# Reshaping a nanobody against a DUF7683 protein

Our target is a DUF7683 domain-containing protein from an Alphaproteobacteria bacterium: MVEIERYIAVFNRDGFGDEFLVQELPLPDIPLLELQKLFSIAGDNPMYDCYPITIANVSFFKKWVDQEFNFERYEYFLECSAKS

Our starting binder is a nanobody: QVQLVESGGGLVQAGGSLRLSCAASGRSSNIPSMGWFRQAPGKEREFVAAIAWSGGRTYYADSVKGRFTISRDNAKNTVYLQMNSLKPEDTAVYYCAAPEFAGRAAREEYYDYWGQGTQVTVSS

Backbone model:
Amino acid sequence: MVEIERYIAVFNRDGFGDEFLVQELPLPDIPLLELQKLFSIAGDNPMYDCYPITIANVSFFKKWVDQEFNFERYEYFLECSAKS
Amino acid sequence: QVQLVESGGGLVQAGGSLRLSCAASGRSSNIPSMGWFRQAPGKEREFVAAIAWSGGRTYYADSVKGRFTISRDNAKNTVYLQMNSLKPEDTAVYYCAAPEFAGRAAREEYYDYWGQGTQVTVSS
Repeated sequence: MVEIERYIAVFNRDGFGDEFLVQELPLPDIPLLELQKLFSIAGDNPMYDCYPITIANVSFFKKWVDQEFNFERYEYFLECSAKS
Repeated sequence: QVQLVESGGGLVQAGGSLRLSCAASGRSSNIPSMGWFRQAPGKEREFVAAIAWSGGRTYYADSVKGRFTISRDNAKNTVYLQMNSLKPEDTAVYYCAAPEFAGRAAREEYYDYWGQGTQVTVSS
């Protein structure tokens, strides 16, 4: 059994400093089905890739993180990694 | 079981260009991302670039941004690193790597499969 974690990765947009990760916003164990529905992903896809968080879907994530989103300055991705 | 094979390394003069390739085989159809790392003699291995399948997100180390371009050909399960404006400090063994999970693309401990490496030598 592979243990995974999901989080929101925050990156600077071009011209706003470092091109690498600014921070990771931890997420609880959100049911995979809810994430698949949100991103229109097939039920047999475990979502191990990175998925963009945008104005169109950010409201789902606001109930899990106490974070103001600034899409002019930052890009946000739902990411998946093995637990450390 | 994913196998990664790098090619395209060699000797080049400063200011020149090289294109590295990394071909994935085995159960590679579900690889969510691929990355390049490099290790110069006497130095720790460092992140160079990575590309994720979804969203087309690319990632670059500061030292190569604007000079290197990562791209992929999904039909061939191959990732490319176009290296332009090469400098002697780019001299290193370049490794292709692939993870089971795409997150934390700049951190080598999150990569599960590694190629043998290909030498790039940039002369002044």

The site spans the target's strands and the loop from Y48 to P52. The binder approaches it mainly with CDR2 and CDR3. Numbering runs sequentially along each chain, without an antibody scheme.

Every structure and effect on binding here is a computed best guess, not a measurement. Each variant is built from and compared with the incumbent, the best design so far.

## A102S

Does the A102S variant hold the target as well as the starting design?

Prediction: No, far less well. In CDR3, A102 forms a backbone-to-backbone hydrogen bond with target Y48 and rests against target D49. Serine adds a hydroxyl that may suit this spot poorly, and no reliable pose emerges.

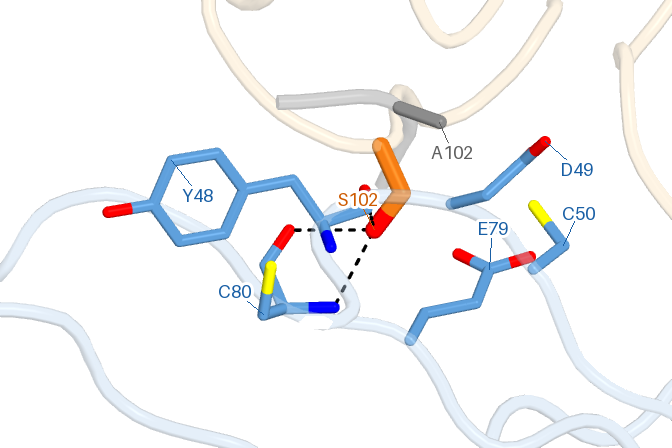
A102S near target Y48 and D49, with the old side chain gray, the new orange and target residues blue. These views use one predicted model apiece and draw its polar contacts as dashes; the text counts only contacts that most of the models share.

## E100G

After E100G, does binding go down?

Prediction: Yes, sharply. E100 in CDR3 only grazes target Y48, so lost contact hardly explains why the variant cannot be placed with confidence. Glycine may make the loop too flexible.

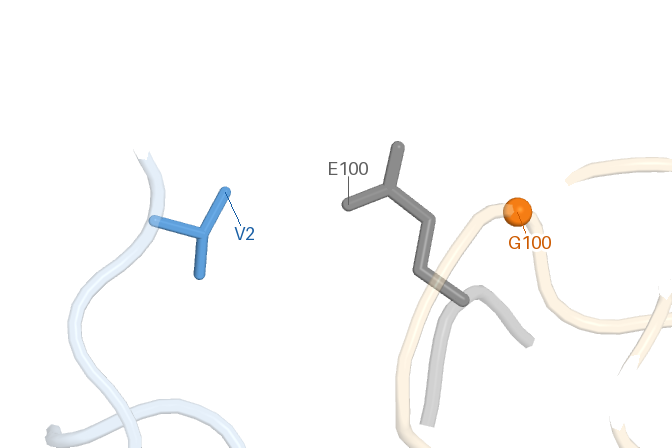
E100G with target V2.

## R104V

Would you expect R104V to improve, impair or maintain binding?

Prediction: Likely impairs it greatly. R104 in CDR3 forms salt bridges with target E5 and E24 and lies against target Y7 and S81. Valine has neither the charge nor the reach, which probably explains its uncertain pose.

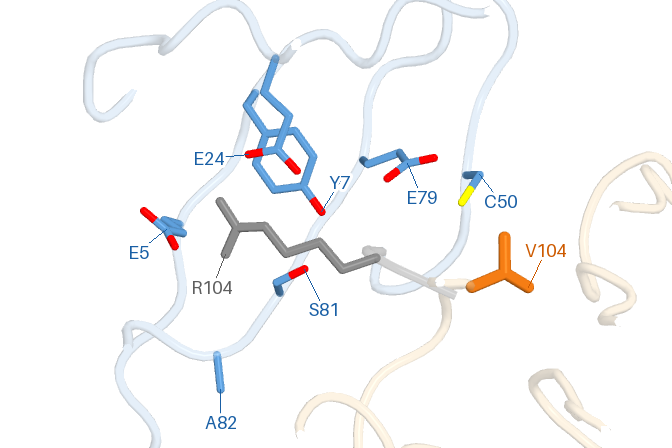
R104V laid onto the earlier pose, near target E5, Y7 and E24.

## R57L

Does R57L help, hurt or make no difference?

Prediction: It hurts badly. R57 in CDR2 lies against target F11 and F77 and pairs with target E75. Leucine is hydrophobic but cannot make that salt bridge, a plausible reason why no dependable pose appears.

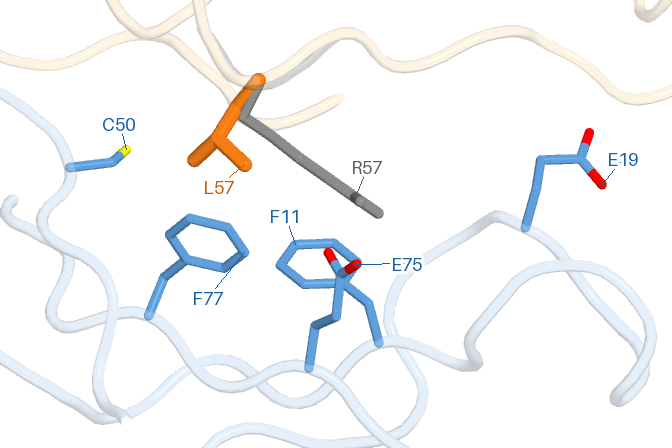
R57L laid onto the earlier pose, near target F11, E75 and F77.

## F101T

Which label fits F101T: beneficial, detrimental or neutral?

Prediction: Strongly detrimental. The F101 ring in CDR3 nestles among target V2, I4, Y48, C80, S81 and A82. Small, polar threonine probably cannot cover this largely hydrophobic patch, and the pose becomes uncertain.

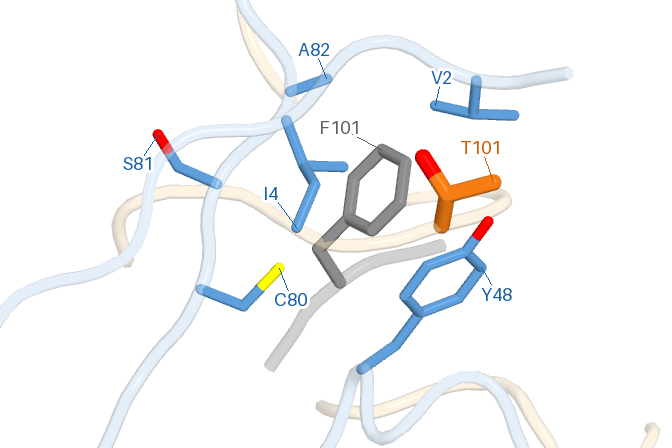
F101T among target V2, I4, Y48 and C80.

## R57W + F101I

With R57W + F101I, does the binder keep its grip?

Prediction: No, it holds far less well, with no trustworthy pose. Tryptophan removes the charge facing target E75, and isoleucine removes the ring beside target Y48. We cannot divide the blame between them.

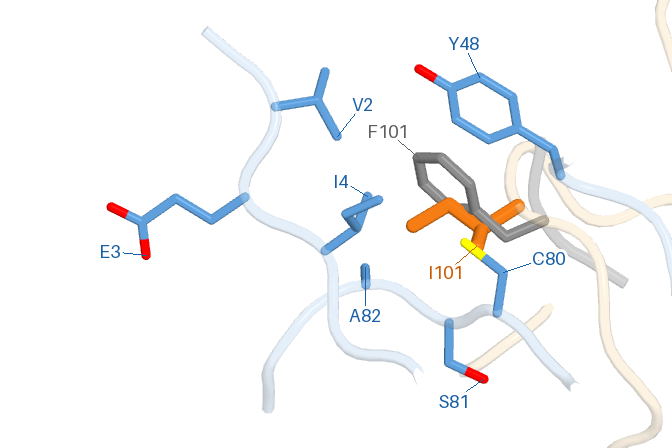
F101I laid onto the earlier pose, near target V2, I4 and Y48.

## G103P

Does binding fall after G103P?

Prediction: Yes, steeply. The backbone of G103 in CDR3 hydrogen-bonds to that of target C80. Proline lacks an amide hydrogen and restricts the backbone, either of which could explain the unresolved placement.

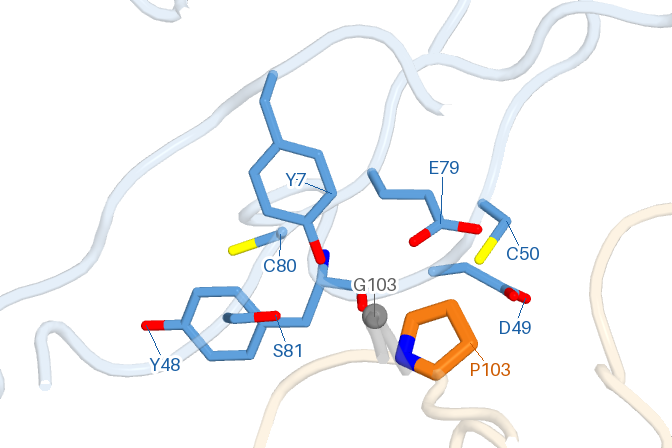
G103P laid onto the earlier pose, near target E79, C80 and S81.

## F101L

What is your estimate for F101L: improved, impaired or maintained binding?

Prediction: Likely much impaired, without a convincing pose. Leucine keeps the hydrophobic character facing target V2, I4 and Y48, so this patch seems to need phenylalanine's size or flat shape too.

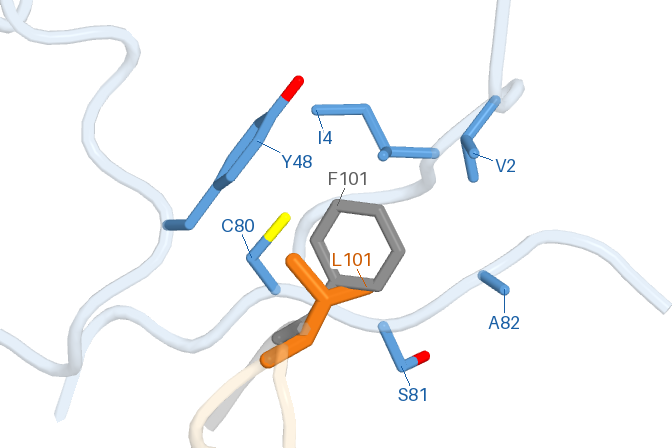
F101L among target V2, I4, Y48 and A82.

## A102W

How would you rate A102W: helps, hurts or neutral?

Prediction: Hurts severely. The binder has no clear placement. A bulky indole beside target D49 probably prevents the close approach that alanine's backbone bond to target Y48 requires.

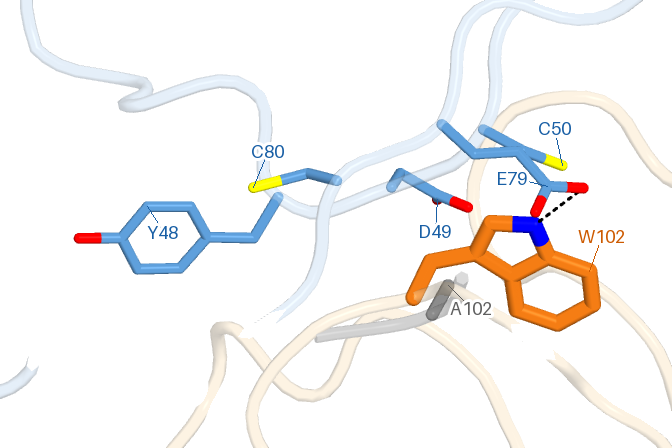
A102W near target Y48, D49 and C50.

## G103V

Is G103V beneficial, detrimental or neutral?

Prediction: Highly detrimental, and the pose is in doubt. Unlike proline, valine keeps its amide hydrogen. That both fare badly suggests the backbone needs glycine's smallness or flexibility to meet target C80.

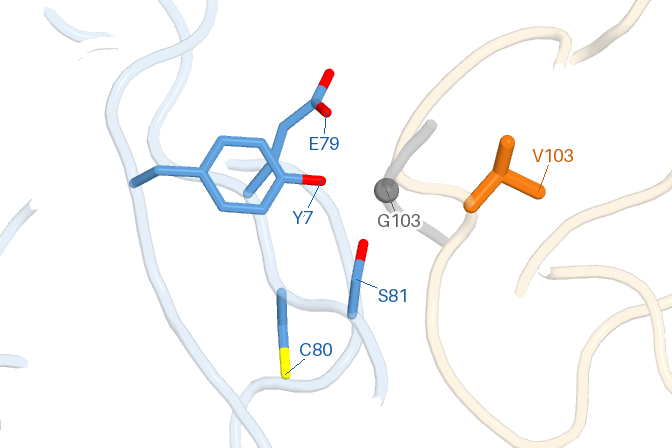
G103V laid onto the earlier pose, near target Y7 and C80.

## R57G + Y110R

Does R57G + Y110R hold on as well as the incumbent?

Prediction: No, much less well. Glycine removes the side chain that meets target F11, E75 and F77, while arginine replaces a CDR3 tyrosine resting on target S81. No reliable pose results, and the effects cannot be separated here.

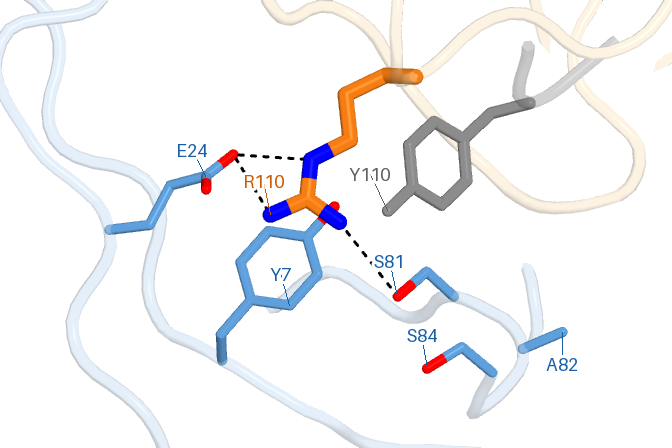
Y110R near target S81, A82 and S84.

## Y110Q

Does binding drop with Y110Q?

Prediction: No, it rises instead. Glutamine only brushes target S81, where tyrosine sits snugly, while binder A52 gains contact with target C50. Perhaps the slimmer side chain lets the binder settle differently. This variant becomes the incumbent.

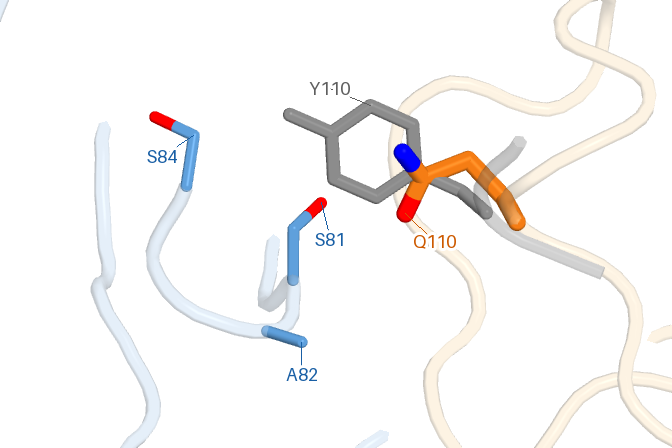
Y110Q near target S81, A82 and S84.

## A102S on the Y110Q background

With Q110 in place, does A102S improve, impair or maintain binding?

Prediction: Likely impairs it. Serine keeps alanine's contacts and adds hydrogen bonds to the backbone of target Y48, D49 and C50, but binder A52 loses its packing against target C50. The new bonds may not repay the cost of stripping water from the hydroxyl and fitting it in.

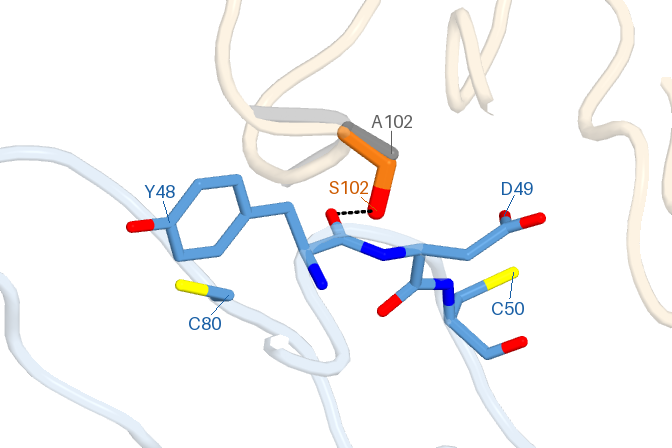
A102S near target Y48, D49, C50 and C80.

## R104P

Will R104P help, hurt or change nothing?

Prediction: It hurts greatly, leaving the placement unclear. Proline cannot reproduce arginine's salt bridges to target E5 and E24, and may disturb the backbone's bond to target E79. As with valine, the missing charge is a likely cause.

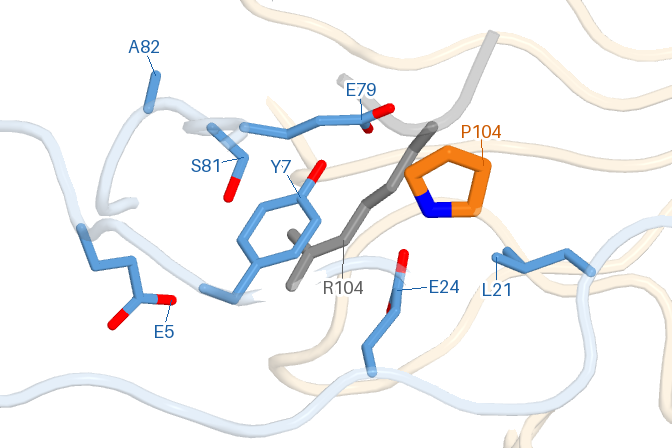
R104P near target E5, Y7, E24 and E79.

## Q110R

Would you call Q110R beneficial, detrimental or neutral?

Prediction: Very detrimental. Arginine skims target S81, as glutamine does, along with target A82 and S84. Meanwhile binder R104 loses its backbone hydrogen bond to target E79, suggesting that a long, charged residue at 110 unsettles CDR3.

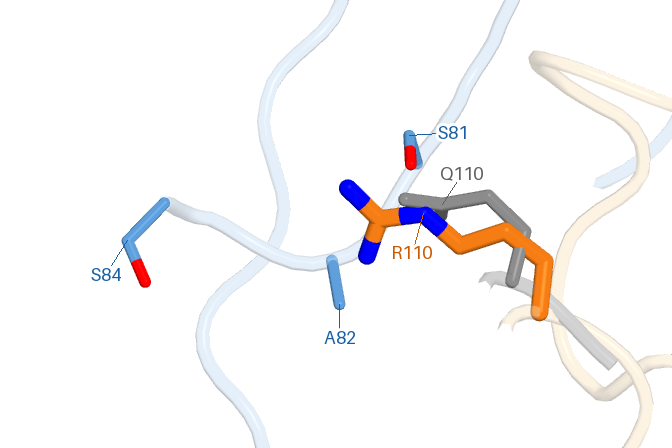
Q110R near target S81, A82 and S84.

## G55I

Does the G55I variant still hold the target as well?

Prediction: Yes, and even better. G55 in CDR2 scarcely reaches target C50 and P52, whereas isoleucine presses against both and against target F77.

Binder A52 and S54 lose their packing against target C50 and D49 respectively, and binder W53 loses a backbone hydrogen bond to that aspartate. The new hydrophobic contact apparently outweighs these losses. G55I joins Y110Q in the incumbent.

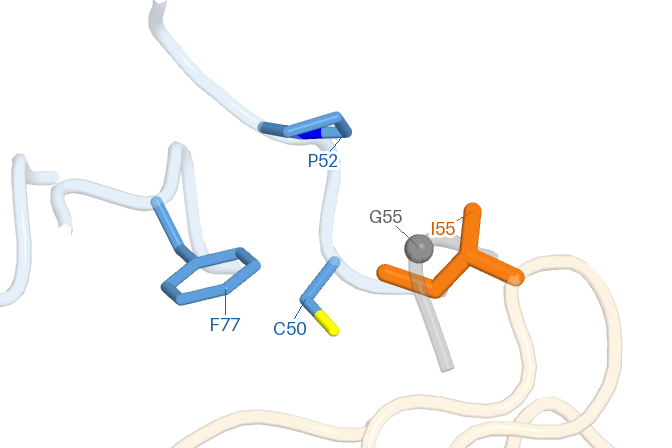
G55I near target C50, P52 and F77.

## E100V

Should we expect E100V to improve, impair or maintain binding?

Prediction: Likely maintains it. Valine sits against target Y48, which glutamate only grazes, but brings no clear gain, so the incumbent keeps E100. The charge appears dispensable, which fits the idea that glycine's trouble here is flexibility.

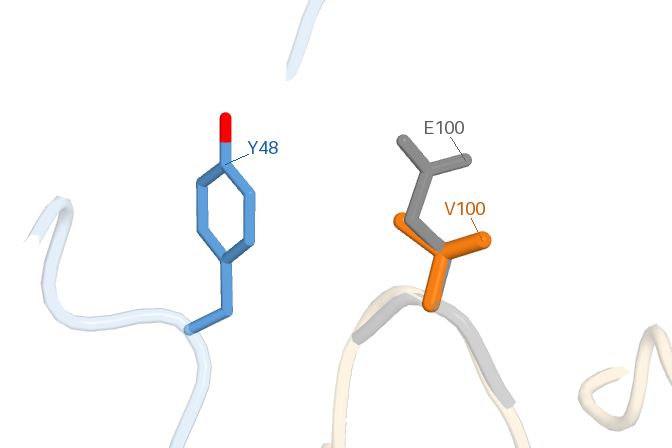
E100V beside target Y48.

## A52N + W53H

How do you rate A52N + W53H: helps, hurts or neutral?

Prediction: Helps. In CDR2, A52 lightly touches target D49 and C50, and W53 just reaches target D49. Afterwards N52 hydrogen-bonds to that aspartate, H53 has no steady target contact, and binder S54 loses its backbone bond to target D49.

An amide is a good partner for a carboxylate, but neither change is tested alone, so neither gets sole credit. Both are carried forward.

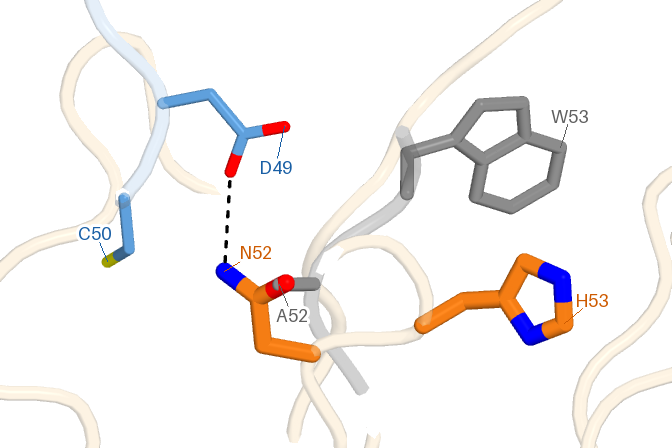
A52N + W53H near target D49 and C50.

## The final design: A52N + W53H + G55I + Y110Q

The best design overall is: QVQLVESGGGLVQAGGSLRLSCAASGRSSNIPSMGWFRQAPGKEREFVAAINHSIGRTYYADSVKGRFTISRDNAKNTVYLQMNSLKPEDTAVYYCAAPEFAGRAAREEQYDYWGQGTQVTVSS

It is predicted to be far better than the start, with moderate confidence in the modelled interface.

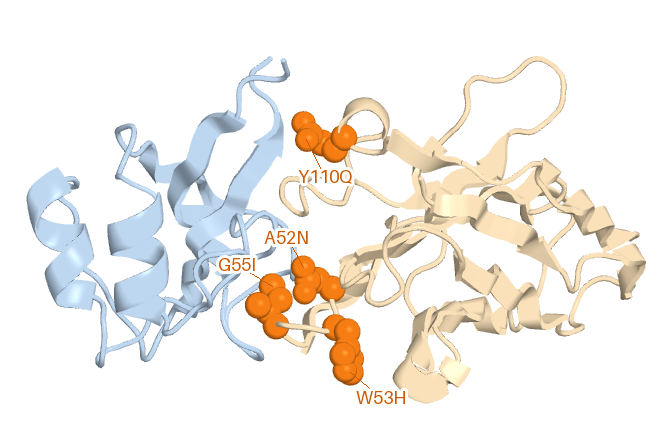
The final complex, with the target pale blue, the binder pale orange and the side chains changed from the start as orange spheres.

## What does this target want?

The predictions favor keeping the binder's CDR3 core: aromatic F101 on the hydrophobic patch, small A102 and G103 for backbone pairing with target Y48 and C80, and long, positive R104 for target E5 and E24. At binder position 110, they prefer glutamine to tyrosine and disfavor arginine.

In CDR2, they favor R57 against target F11, E75 and F77, and a hydrophobic side chain such as I55 against target C50 and F77. They also favor N52 together with H53, with the asparagine bonding to target D49.

They argue against glycine at binder position 100, losing the ring at 101, enlarging 102 or 103, and giving up the arginines at 57 and 104. Added contacts alone, as A102S and E100V show, do not guarantee better predicted binding.